Q: What is the target, and where does the binder sit?

A: It is an OST-HTH/LOTUS domain-containing protein from Bacteroidota, possibly a single domain of it. The site spans a strand hairpin and neighboring helices. All structures and binding effects here are computational predictions, not experimental measurements.

Q: The target sequence is: KKSSKANYDKITSKDIQLISQTIEDLADDDGWAFLGDVGSLLQKKQPNFDSRNYGFAKLTPLISSIDTFEIDKRESGNGRFKLVYVRIQEKKTKKHSRRKRTV

The starting binder, a 79-residue minibinder, is: SEENEEVLEVDEADVFSKEGAEALARRIMSMFGGKLSEEARKYVREFIEELLRRTKDEERKKYVRYLREKLEKLAKEAQ

In silico complex, binder last:
Amino acid sequence: KKSSKANYDKITSKDIQLISQTIEDLADDDGWAFLGDVGSLLQKKQPNFDSRNYGFAKLTPLISSIDTFEIDKRESGNGRFKLVYVRIQEKKTKKHSRRKRTV
Amino acid sequence: SEENEEVLEVDEADVFSKEGAEALARRIMSMFGGKLSEEARKYVREFIEELLRRTKDEERKKYVRYLREKLEKLAKEAQ
Repeated sequence: KKSSKANYDKITSKDIQLISQTIEDLADDDGWAFLGDVGSLLQKKQPNFDSRNYGFAKLTPLISSIDTFEIDKRESGNGRFKLVYVRIQEKKTKKHSRRKRTV
Repeated sequence: SEENEEVLEVDEADVFSKEGAEALARRIMSMFGGKLSEEARKYVREFIEELLRRTKDEERKKYVRYLREKLEKLAKEAQ
């Protein structure tokens, strides 16, 4: 979706770890964290963090580009507002081989 | 541009500073045509309450509260 330009930073495993830890620090019991709050805490943990360094104008598209994370846009105010939530998506392939009657 | 049917997405919204909160407040007022009907006030209240409930950082909560105060002021001025 995003037109790429040369020389943007690439998302590293360290970046993903930082984002993951930040989400965990903020997540509710279901694992979801408000992305606005995640963005604020990310900058406190690493002041030079900015989605634009990776070629994204906003944090939402940056997070969406990473398979580790899942986005949920929740309506508020009769659909006039959407609040963006994020969680760490457990990387589980479909459990194809699981039949309770396997012998 | 007088009929505003936009939906405002708030992800990393600029509620990390007074300037950001003020800008968001004005954008919300613009979204509702510069004036908050009783119905629009309900929608805005629900949004603000959700933000406060989800925000864990105390400093950020301060700016969400400032956003609420600014919206109340702008809505009253617009009567």

How do they meet?

A: Binder L8 and V10 pair their backbone with the target strand at R80 and K82. Binder I28, M31, F32 and F47 surround target F81, while the binder's second helix runs past target L83 and F34.

Q: The first step is L8I with R54A. L8 packs against target F81. R54 touches target F34 and Y85, hydrogen-bonding to the latter, and lies near target R74. What happens?

A: The pair is predicted to improve binding and becomes the baseline. I8 keeps the strand pairing and F81 contact, while A54 retains only F34. Isoleucine suits strands, and alanine may relieve repulsion from R74, but this step cannot separate the two.

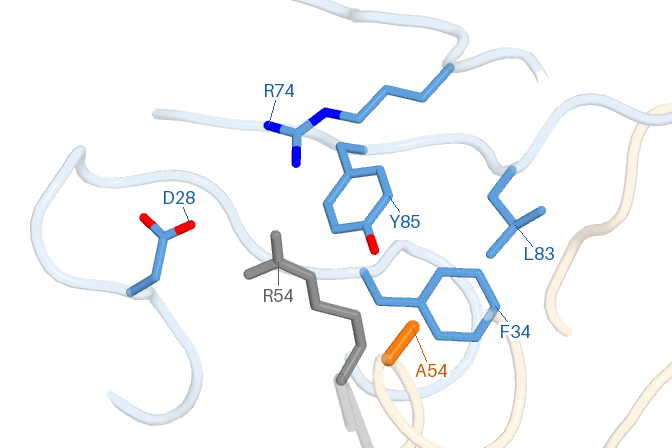
Binder R54A beside target F34, R74 and Y85, with the old side chain gray, the new one orange and target residues blue. In every panel, a dashed line is a polar contact in that particular model; some don't hold up in repeat predictions, and the text doesn't count them.

Q: What about I8W with M31P? I8 pairs with the target strand and touches F81, and M31 rests against target R80.

A: The calculation strongly disfavors them, yielding no reliable complex. Tryptophan may crowd F81, and proline may disrupt the first helix.

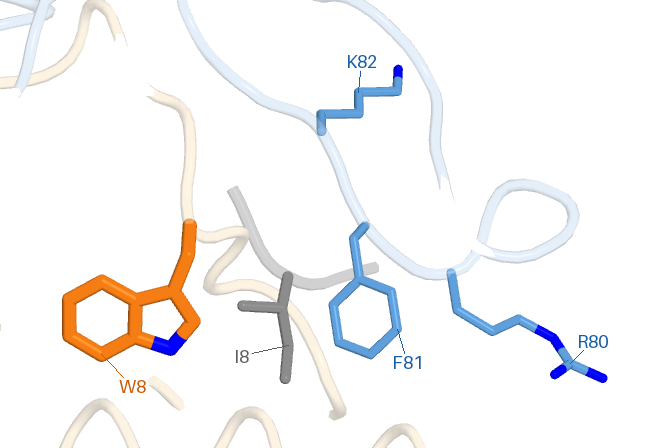
Binder I8W, overlaid on the earlier pose, with target R80, F81 and K82.

Q: Next come Y43R and L51K. Y43 lies along target G77, N78 and R80, hydrogen-bonding to N78, and L51 touches target F34.

A: They are expected to reduce affinity sharply, and no convincing binding mode emerges. Either could be responsible: arginine brings positive charge toward R80, and lysine makes a poor partner for F34.

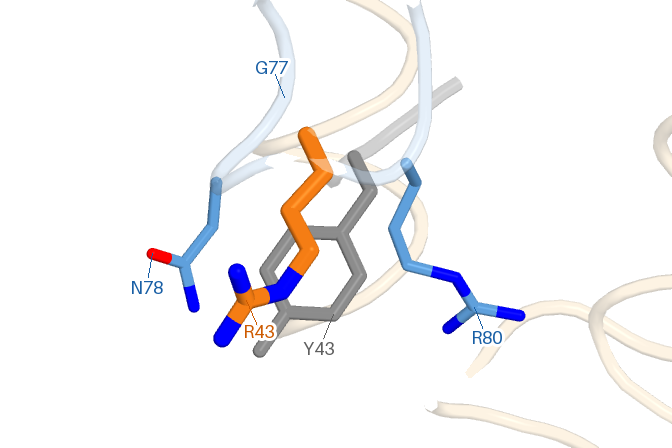
Binder Y43R with target G77, N78 and R80.

Q: And F16I with E50K? F16 only grazes target S40 and Q43, as E50 does target S76 and L83.

A: This is computed to be highly unfavorable, with the binder's placement uncertain. Such faint contacts explain little, though lysine may be unwelcome beside a positively charged hairpin.

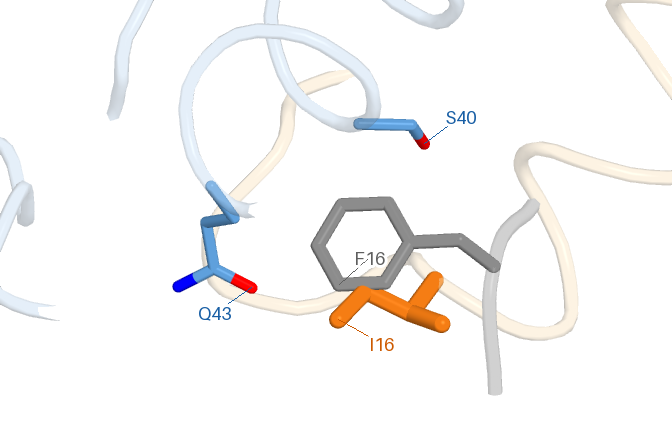
Binder F16I with target S40 and Q43.

Q: How do E50R and A54Y fare? E50 skims target S76 and L83, and A54 sits against target F34.

A: They are predicted to impair binding severely. R50 hydrogen-bonds to the target's E75 backbone and touches L83, while Y54 trades F34 for Y85. Binder Y43 loses its bond to target N78, so the larger side chains may shift the helix.

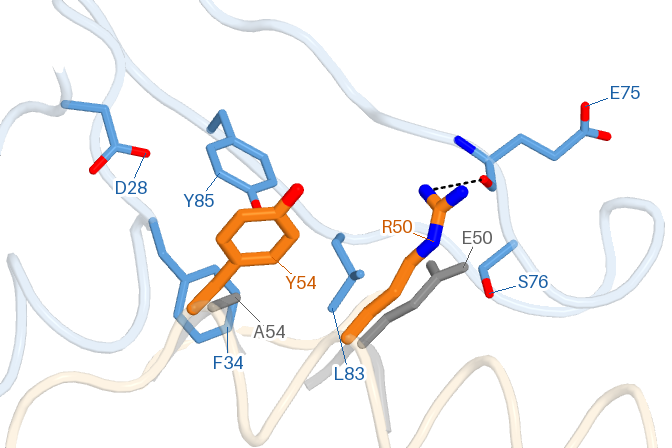
Binder A54Y and E50R with target F34, E75, S76, L83 and Y85.

Q: Suppose those same residues, with the same contacts, undergo E50K and A54S?

A: That pair is heavily disfavored by the calculation and gives no dependable structure. Serine is small, so bulk at 54 cannot be the explanation here. Positive charge at 50 is a recurring suspect, although it has never appeared alone.

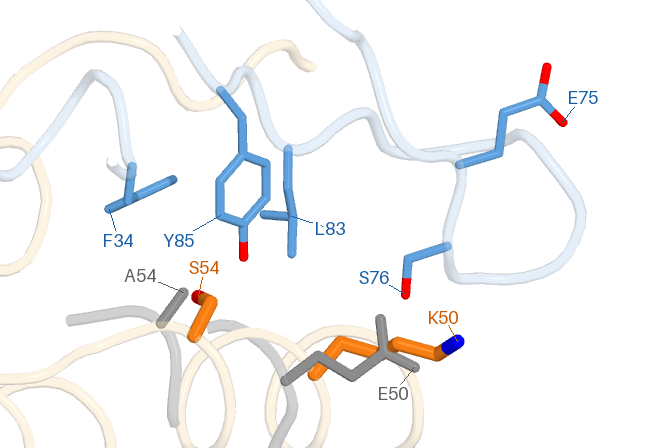
Binder E50K and A54S with target F34, S76 and L83.

Q: What does E50D do by itself, given E50's marginal contact with target S76 and L83?

A: It is expected to enhance affinity, and it joins the baseline. D50 nestles against S76 and hydrogen-bonds to it. The shorter side chain probably positions the same negative charge better for the serine hydroxyl.

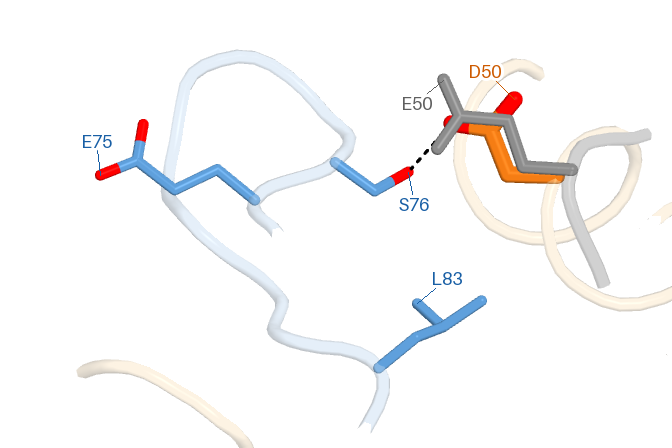
Binder E50D with target E75, S76 and L83.

Q: Then comes E12Y. This loop glutamate touches target L59 and hydrogen-bonds to its backbone.

A: Predicted binding is essentially unchanged, so E12 stays. Y12 spreads across target G36, G39, Q43 and L59 and hydrogen-bonds to Q43. The added packing may merely offset the lost backbone bond.

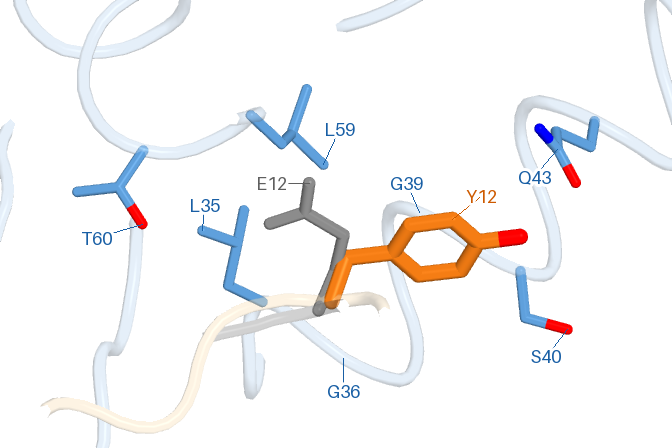
Binder E12Y with target G36, G39, Q43 and L59.

Q: What about V10K? The backbone of V10 pairs with target K82 and V84.

A: The calculation disfavors it strongly and finds no trustworthy arrangement. Lysine could make the same backbone bonds, but it lacks valine's strand preference and would add positive charge near target K58 and K82.

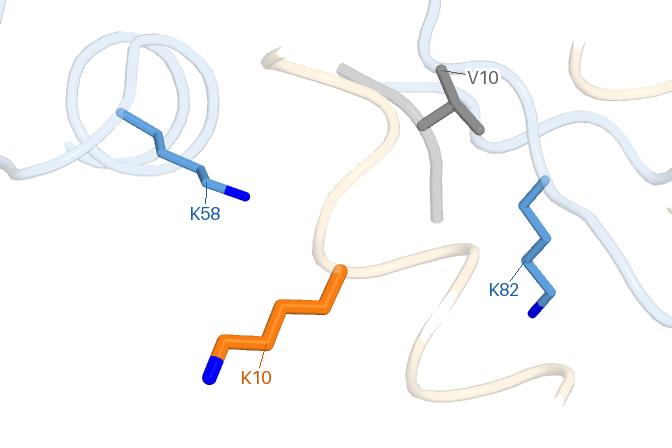
Binder V10K, overlaid on the earlier pose, with target K58 and K82.

Q: Now V7I with A54K. V7 contacts target F81 and K82, and A54 contacts target F34.

A: Together they are computed to be very unfavorable. I7 keeps only K82, K54 moves from F34 to Y85, and binder D50 stops packing against target S76. A long positive side chain at 54 may be the problem, but V7I could contribute.

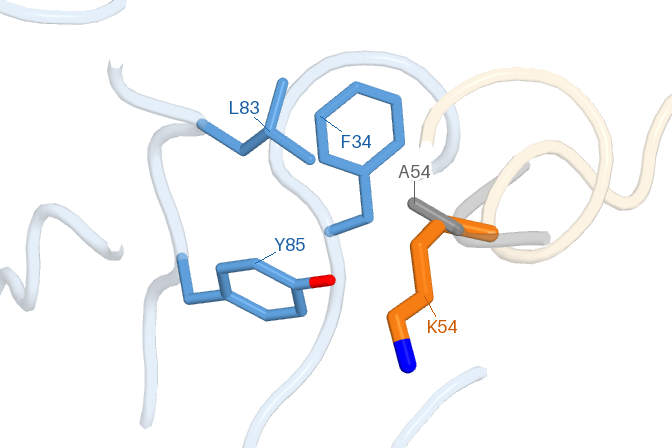
Binder A54K with target F34, L83 and Y85.

Q: And T55A with R60E? T55 touches target F34 and hydrogen-bonds to D37. Binder R60 hydrogen-bonds to target S40 and the G36 backbone.

A: This step is favored by the calculation, and both mutations enter the baseline. The local contacts do not explain it: A55 has no stable target contact, and E60 lies near the like-charged target D37. The benefit may come from a rearrangement, since binder V10 now reaches target F34, binder D11 forms a salt bridge with target K58, and binder E46 bonds to the target's G77 backbone.

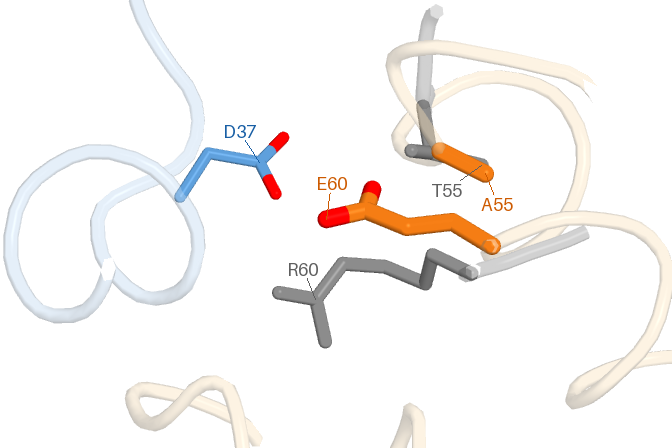
Binder R60E and T55A near target D37, with the old binder overlaid on the new pose.

Q: What if I8L restores the original leucine? I8 still pairs with target R80 and K82 and touches F81.

A: The reversal is predicted to impair binding, so I8 remains. Leucine makes the same contacts, which suggests that isoleucine's branching near the backbone better supports the strand. This isolates position 8, at least in the current baseline.

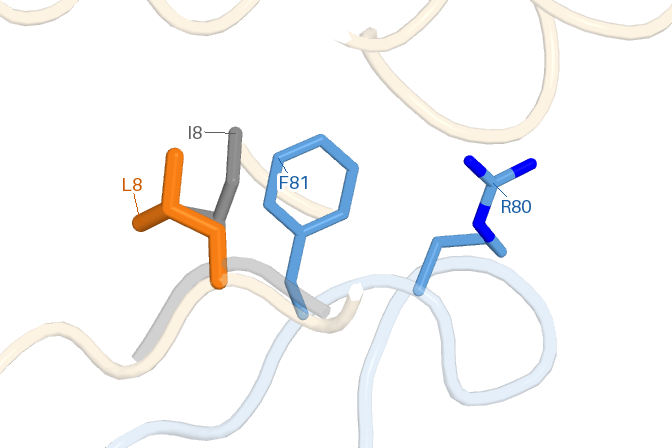
Binder I8L with target R80 and F81.

Q: How does E12Y behave on this baseline, where E12 just brushes target G36 and K58?

A: Here it is expected to reduce affinity greatly. Y12 hardly reaches target L35 and G36, and binder D11 loses its salt bridge to K58. Unlike before, tyrosine seems to gain no packing in compensation.

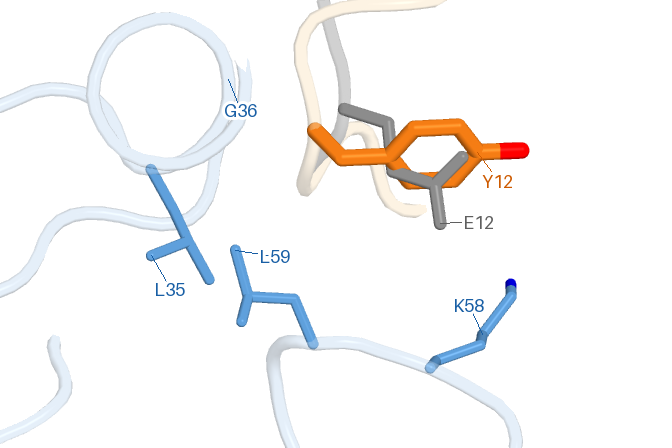
Binder E12Y with target L35, G36, K58 and L59.

Q: Next is V15Y, at a loop residue with no consistent target contact.

A: It is computed to be unfavorable. Y15 makes only glancing contact with target F34. Binder E12 and L51 gain contacts, while binder D50 loses target L83, so the contacts offer no clear explanation.

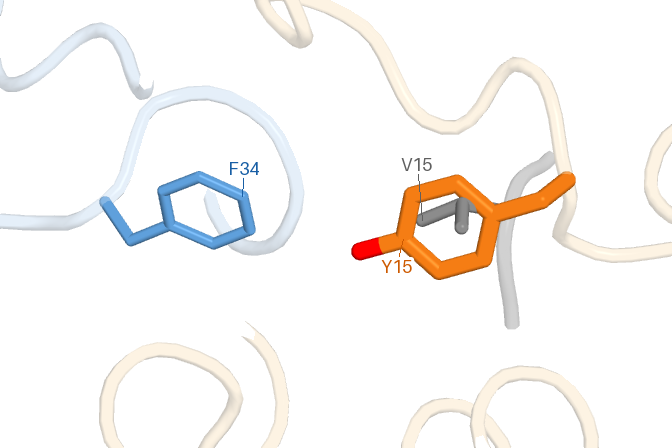
Binder V15Y with target F34.

Q: What about A13E, where alanine lightly touches target G36 and S40?

A: The mutation is predicted to impair binding substantially. E13 packs against S40, which does not account for the loss. An extra acid beside binder D11, E12 and D14 might strain the loop.

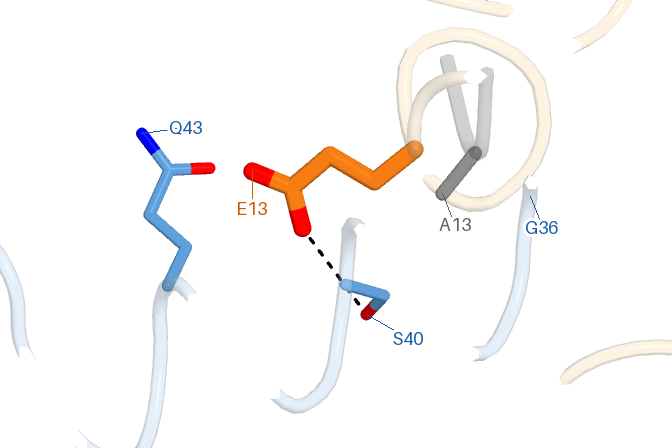
Binder A13E with target G36, S40 and Q43.

Q: And E12Y with A13E, starting from their faint contacts around target G36, S40 and K58?

A: The pair is computed to be about neutral and is not retained, although each alone is very unfavorable on this baseline. Y12 covers target G36, G39, S40 and L59, while E13 touches K58 and bonds to the L59 backbone. Binder V10 loses its pairing with target V84, and binder D11 its salt bridge. The loop apparently finds an alternative fit without raising its charge.

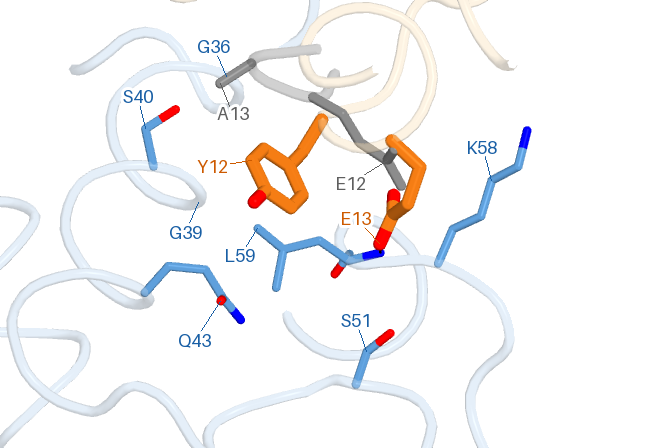
Binder E12Y and A13E with target G36, G39, S40, K58 and L59.

Q: How about A13E with L51F? A13 skims target G36 and S40, and L51 rests on target L83.

A: They are expected to reduce affinity. E13 touches G39 and S40, and F51 reaches both F34 and L83, but binder E46 loses target G77 and binder D50 loses L83. The drop is milder than with A13E alone, so phenylalanine may partly compensate.

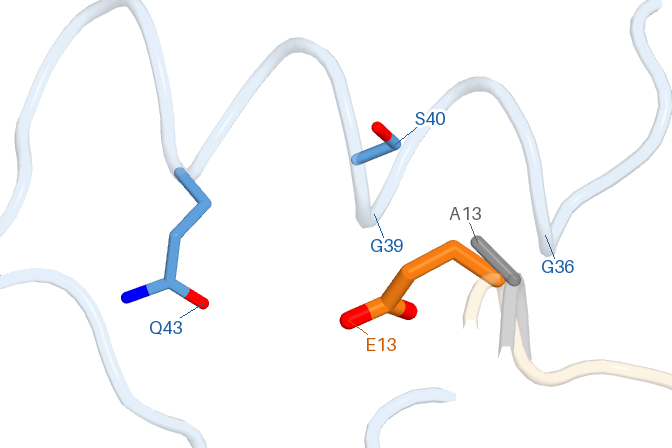
Binder A13E with target G36, G39, S40 and Q43.

Q: Which design is best overall?

A: It is the baseline carrying L8I, E50D, R54A, T55A and R60E, strongly favored by the calculation over the start and with a confidently modelled interface. Its sequence is: SEENEEVIEVDEADVFSKEGAEALARRIMSMFGGKLSEEARKYVREFIEDLLRAAKDEEEKKYVRYLREKLEKLAKEAQ

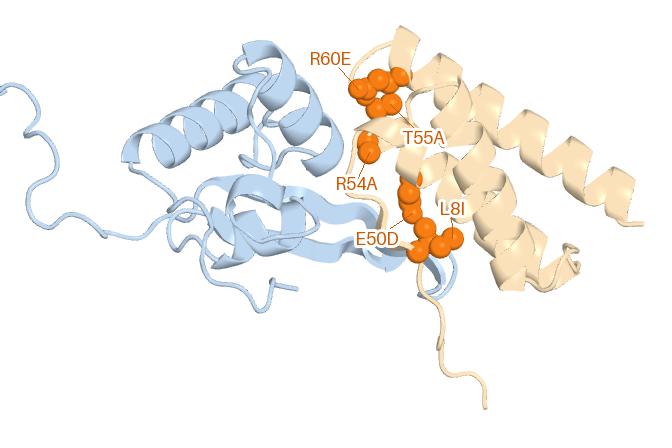
The final complex, with the target pale blue, the binder pale orange and side chains differing from the start as orange spheres.

Q: What does this target want from a binder?

A: The predictions favor a strand paired with target R80, K82 and V84, carrying branched, nonpolar I8 and V10. Beside them, acidic binder E9 and D11 meet target K73 and K58. Hydrophobic binder I28, M31 and F47 enclose target F81, and binder L51 covers target L83.

Along the hairpin, the favored design uses binder Y43 against target N78 and a short acid at binder 50 for target S76. Small A54 faces target F34, and A55 and E60 are supported only as a pair.

The predictions argue against lysine at binder 10 and against tyrosine at 12 or 15 or glutamate at 13 as lone mutations. More tentatively, because they come only in pairs, they disfavor positive residues at binder 43, 50, 51 and 54, bulk at 8 or 54, and proline at 31. Extra contacts alone do not ensure better predicted binding.